# Nanobody variants against the Katanobacteria UPF0102 protein XU08_C0002G0095

Target, UPF0102 protein XU08_C0002G0095: MDIGSYGENLARKFLEKKGFKLIEKNFKTPRWGEIDLVMRDGDTLVFVEVKTRSGSAAMLYGGPLGSINYHKMKSIQRAAQFFISSKNLNQEAARLDAVSIIVPDTGEPEIEHFPSISKL

Starting nanobody (numbered sequentially, without an antibody scheme): QVQLVESGGGLVQAGGSLRLSCAASGFTFSKYIMGWYRQAPGKQRELVAAIFGDGNTGYADFVKGRFTISRGNAKNTVYLQMNSLSVEDTAVYYCATLIINEDDFLVRRYWGQGTQVTVSS

All structures and effects described here come from comparing computed models of the complex, and none is measured.

## 1. L98F

If the starting nanobody is mutated by L98F, it is predicted to bind the target far less strongly. Leu98 in CDR3 rests against Ile84 on a target helix, whereas the Phe98 variant cannot be placed reliably on the target. The site probably has room for leucine but not for a larger, rigid ring. The starting design remains the template.

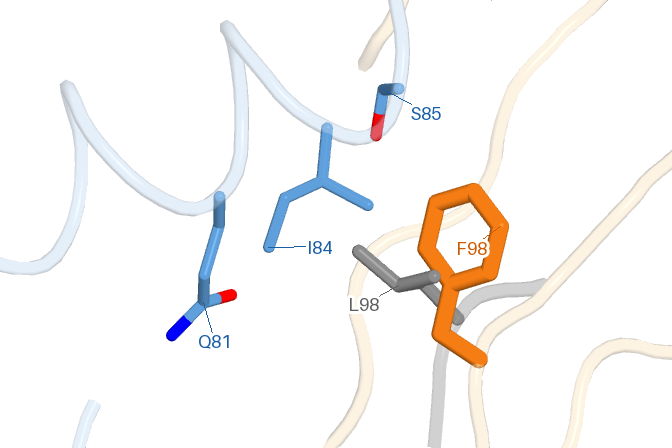
L98F overlaid on the template's pose near target Gln81, Ile84 and Ser85, with the old side chain gray, the new one orange and target residues blue. In every panel, a dashed line is a polar contact in that particular model; some don't hold up in repeat predictions, and the text doesn't count them.

## 2. T57L/V107K

Following T57L/V107K, the nanobody is predicted to bind much more weakly. In the template, Thr57 in CDR2 only grazes target Arg31 and Trp32, while Val107 in CDR3 lies against target Ile84 and pairs its backbone with that of Glu92. The variant has no dependable binding mode. A charged lysine beside the nonpolar Ile84 is a plausible cause, although neither mutation is tested alone. Both are discarded.

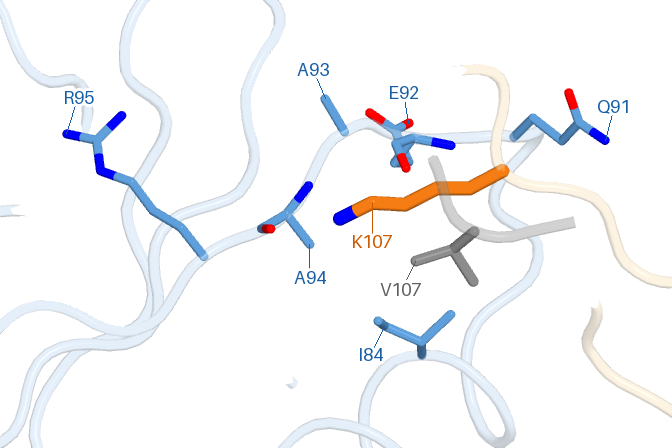
V107K overlaid on the template's pose, with target Ile84 and Gln91 through Arg95.

## 3. D104T

Given D104T, the variant is expected to surpass the template in binding by a wide margin. Neither aspartate nor threonine at this CDR3 position touches the target consistently, so direct contacts do not explain the gain. Elsewhere, binder Asn56 now meets target Arg78, binder Arg109 meets target Asn90, and framework Trp111 hydrogen-bonds to that same asparagine. The mutation may act indirectly, through the shape or charge of the loop. This variant becomes the template.

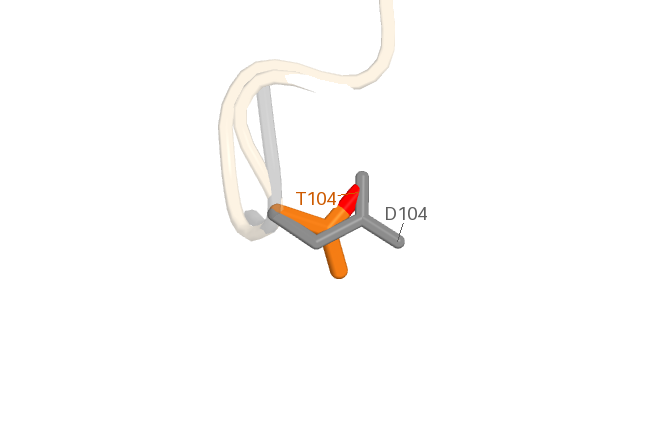
D104T, with no target residue near enough to be drawn.

## 4. T57M

If the template is mutated by T57M, it is predicted to bind about as strongly. In this template, binder Thr57 hydrogen-bonds to target Arg31 through both its backbone and its side chain. Methionine keeps only the backbone bond, which suggests that the threonine hydroxyl contributes little. The mutation is not retained.

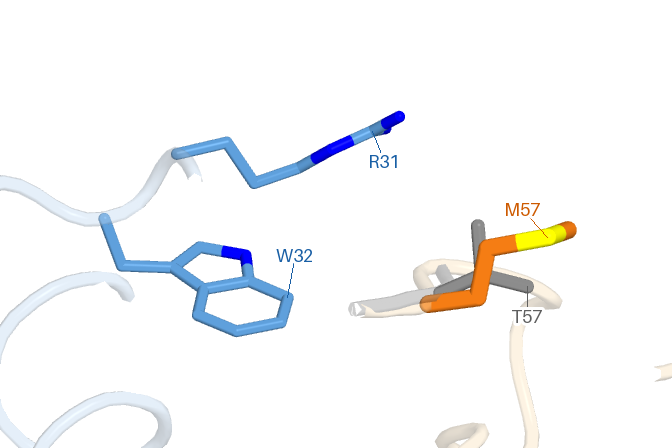
T57M beside target Arg31 and Trp32.

## 5. N56D

Following N56D, the nanobody is predicted to bind more strongly. Asn56 in CDR2 simply rests against target Arg78. Aspartate forms salt bridges with target Arg31 and Arg78, and both hydrogen-bonds to Trp32 and lies against it. Because the two side chains are nearly the same size, the gain most likely comes from placing a negative charge between the arginines. N56D joins D104T in the template.

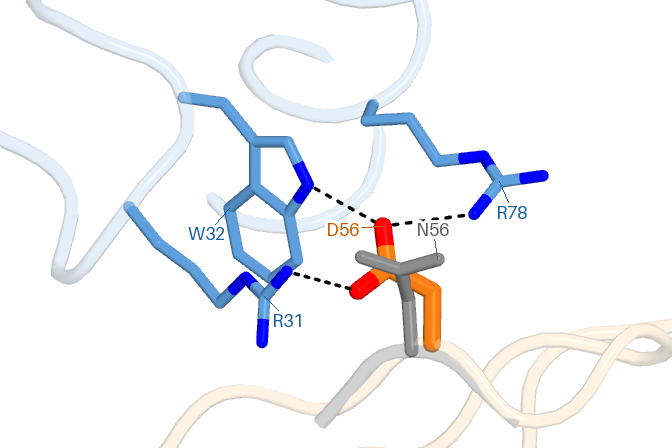
N56D with target Arg31, Trp32 and Arg78.

## 6. F52H/F105W

Given F52H/F105W, the variant is expected to fall far short of the template in binding. His52 in CDR2 keeps the phenylalanine's contacts with target Trp32, Arg78 and Gln81 and adds a hydrogen bond to Gln81. Trp105 in CDR3 still touches target Lys119 and also reaches Arg95, Ser116 and Ser118, but loses the backbone hydrogen bond to Ala94.

The added contacts evidently do not compensate. The cost could lie in the lost backbone pairing, in the more polar ring at binder position 52, or in both. The template is unchanged.

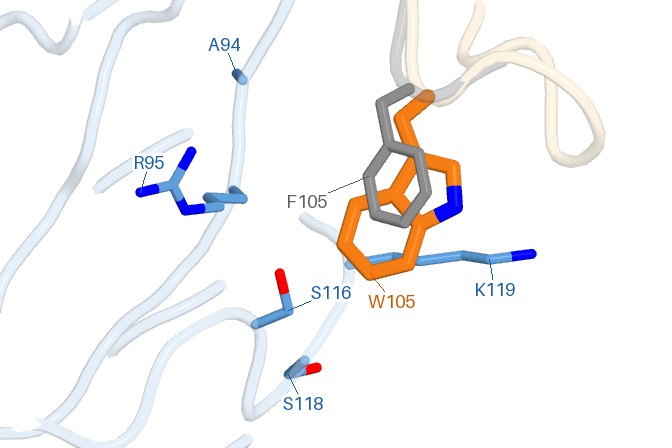
F105W with target Ala94, Arg95, Ser116, Ser118 and Lys119.

## 7. G58L

If G58L is introduced, the nanobody is predicted to bind far less strongly. Gly58 in CDR2 makes only glancing contact with target Pro30, Trp32 and Phe82, and with leucine there the modelled complex becomes uncertain. Slight contact need not mean free space: glycine may permit a close approach, or a backbone shape, that leucine does not. Gly58 stays.

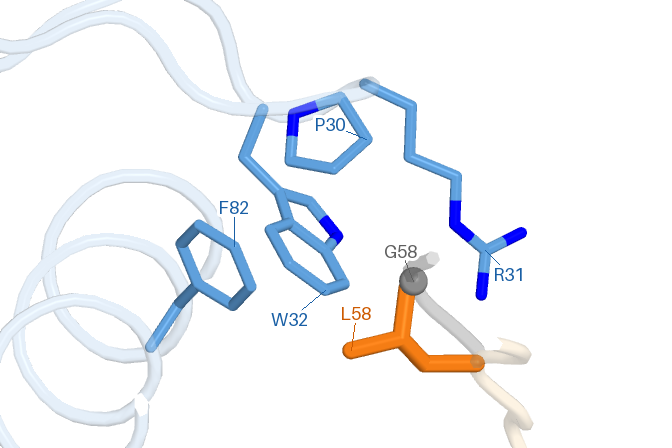
G58L near target Pro30, Arg31, Trp32 and Phe82.

## 8. T57A/F105G

Following T57A/F105G, predicted binding is stronger. Binder Thr57 only brushes target Arg31 and Trp32 in the current template, whereas Ala57 makes a backbone hydrogen bond to Arg31. Binder Gly105 gives up the ring's contact with target Lys119 but preserves the backbone bond to Ala94. Framework Gln44 also gains a hydrogen bond to target Asn88.

Both mutated positions appear to work mainly through their backbones, although the gain cannot be assigned to either alone. Both mutations enter the template.

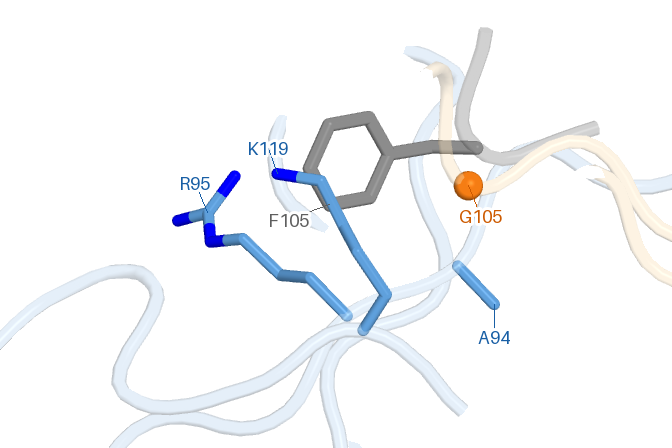
F105G with target Ala94, Arg95 and Lys119.

## 9. I33P

Given I33P, the variant is expected to bind less well than the template. Ile33 in CDR1 lightly touches target Gln81 and Ser85, and proline keeps only the marginal contact with Gln81. The bond from binder Gln44 to target Asn88 also disappears. These small changes explain little, and proline may instead distort the local backbone. Ile33 is kept.

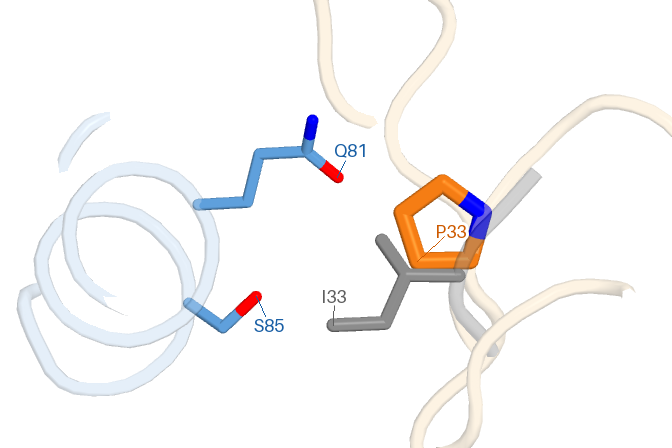
I33P near target Gln81 and Ser85.

## 10. G105A/R109N

If the template is mutated by G105A/R109N, it is predicted to bind less strongly. Binder Ala105 retains the backbone bond to target Ala94. Arg109 in CDR3 hydrogen-bonds to the target backbone at Ile84, Ser85, Lys87 and Leu89, where the helix gives way to a loop. It also lies against target Ser85 and Asn90 and pairs backbones with the latter.

Asparagine keeps bonds to target Ile84, Leu89 and Asn90 but not to Ser85 or Lys87. Framework Tyr37 gains bonds to target Ser85 and Ser86, while binder Leu47 loses Ser86 and Leu98 loses Ser85. The shorter, neutral residue at 109 is the likelier cause, though this pair does not isolate it. Neither mutation is kept.

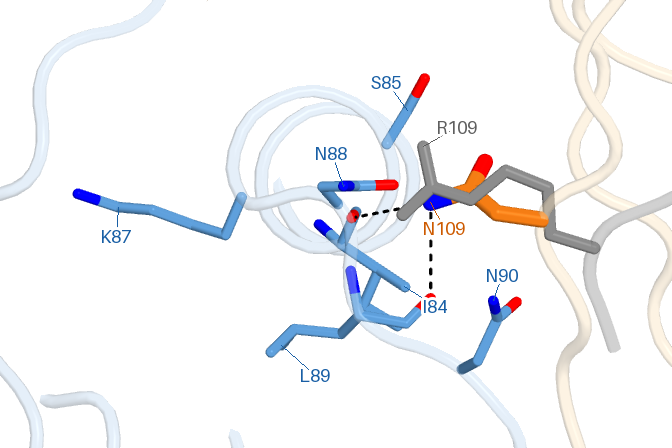
R109N with target Ile84, Ser85 and Lys87 through Asn90.

## 11. A50I

Following A50I, the nanobody is predicted to bind about as strongly as before. Ala50 in CDR2 touches target Phe82, and isoleucine also reaches Trp32. Binder Asp54 gains a salt bridge to target Lys74, but binder Gln44, Leu98 and Leu106 lose contact with target Asn88, Ser85 and Ala93, respectively. The extra bulk seems to trade some contacts for others, and the template keeps Ala50.

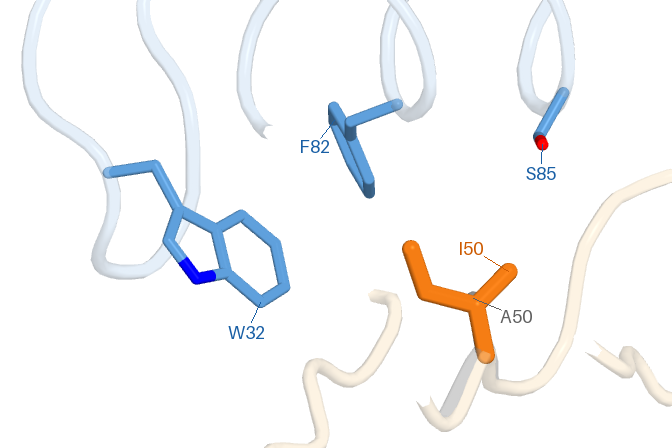
A50I with target Trp32, Phe82 and Ser85.

## 12. G58V

Given G58V, the variant is expected to fall far below the template in binding. Binder Gly58 skims the target loop from Pro30 to Trp32, whereas valine sits directly against Pro30, Trp32 and Phe82. Binder Ala50 and Leu98 lose contact with target Phe82 and Ser85, respectively, and target Asn88 bonds to the backbone of framework Arg45 instead of to Gln44. Together with G58L, this suggests that bulk here disturbs how the nanobody seats on the helix. Glycine is retained.

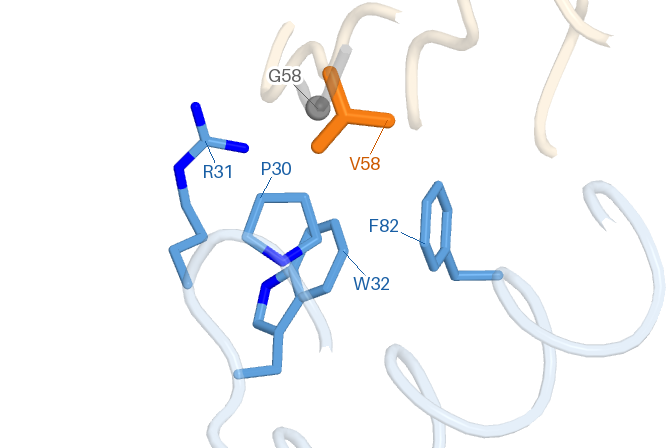
G58V with target Pro30, Arg31, Trp32 and Phe82.

## 13. D54R

If D54R is introduced, the nanobody is predicted to bind less strongly. Asp54 in CDR2 forms a salt bridge with target Arg78, and the mutation puts a positive charge beside that arginine instead. The nearby bridge from binder Asp56 to target Arg31 is also lost. Like N56D, the result suggests that this basic patch prefers acidic partners. Asp54 stays.

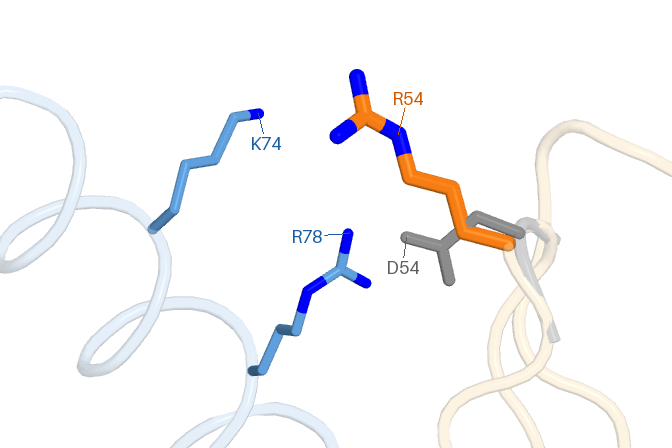
D54R near target Lys74 and Arg78.

## 14. R109G

Following R109G, modelled binding is weaker. The hydrogen bonds from binder Arg109 to the target backbone disappear, leaving glycine in faint contact with target Leu89 and Asn90. This single mutation supports a role for the arginine, whose long, positive side chain probably suits the carbonyl oxygens exposed at the end of the helix. The template keeps Arg109.

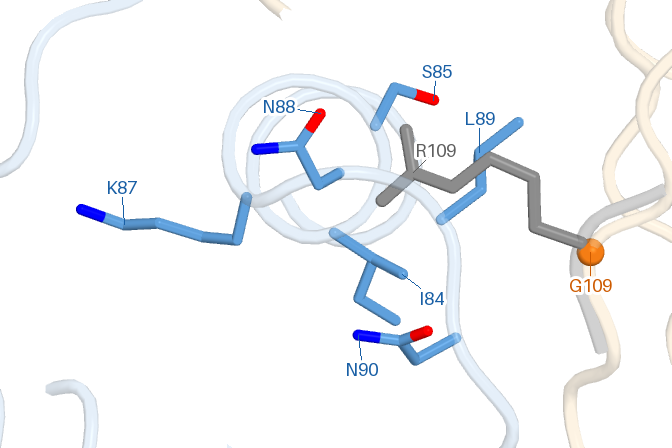
R109G with target Ile84, Ser85 and Lys87 through Asn90.

## 15. G105T

Given G105T, the variant is expected to roughly equal the template in binding. Binder Thr105 makes the same backbone hydrogen bond to target Ala94 as glycine does. The position therefore seems not to need glycine's flexibility, provided that the pairing survives. The template is unchanged.

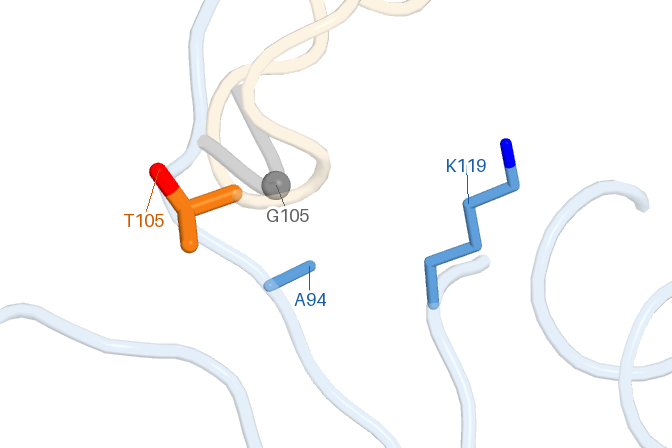
G105T with target Ala94 and Lys119.

## Final design and target preferences

The best design is variant 8, which carries N56D/T57A/D104T/F105G and is predicted to bind far more strongly than the starting nanobody.

Final sequence: QVQLVESGGGLVQAGGSLRLSCAASGFTFSKYIMGWYRQAPGKQRELVAAIFGDGDAGYADFVKGRFTISRGNAKNTVYLQMNSLSVEDTAVYYCATLIINEDTGLVRRYWGQGTQVTVSS

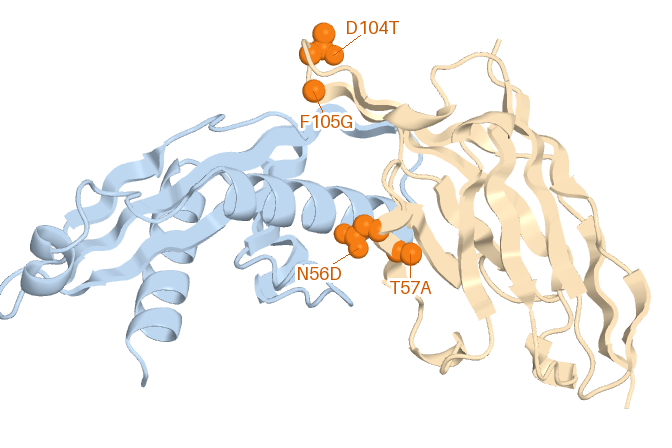
The final complex, with the target pale blue, the nanobody pale orange and side chains that differ from the start shown as orange spheres.

The predictions favor a closely fitted, largely nonpolar surface over the target helix from Gln81 to Ser86. Binder Tyr37, Leu47, Ala50, Phe52, Leu98, Ile100 and Val107 supply it, and position 50 also accepts isoleucine. Beside this surface, they favor aspartates at binder positions 54 and 56 facing target Arg78 and Arg31, and an arginine at 109 to bond with the backbone at the helix end.

Binder positions 57 and 105 hydrogen-bond through their backbones to target Arg31 and Ala94, and small side chains suffice at both. Threonine is favored over aspartate at binder position 104, despite making no steady contact.

The changes to avoid in the binder are bulk at 58, phenylalanine at 98, positive charge at 54, proline at 33 and removal of the Arg109 side chain. T57L/V107K and F52H/F105W are also strongly disfavored, although only as pairs. Added contacts alone are a poor guide to predicted binding, which appears to depend more on fit, complementary charge and intact backbone hydrogen bonds.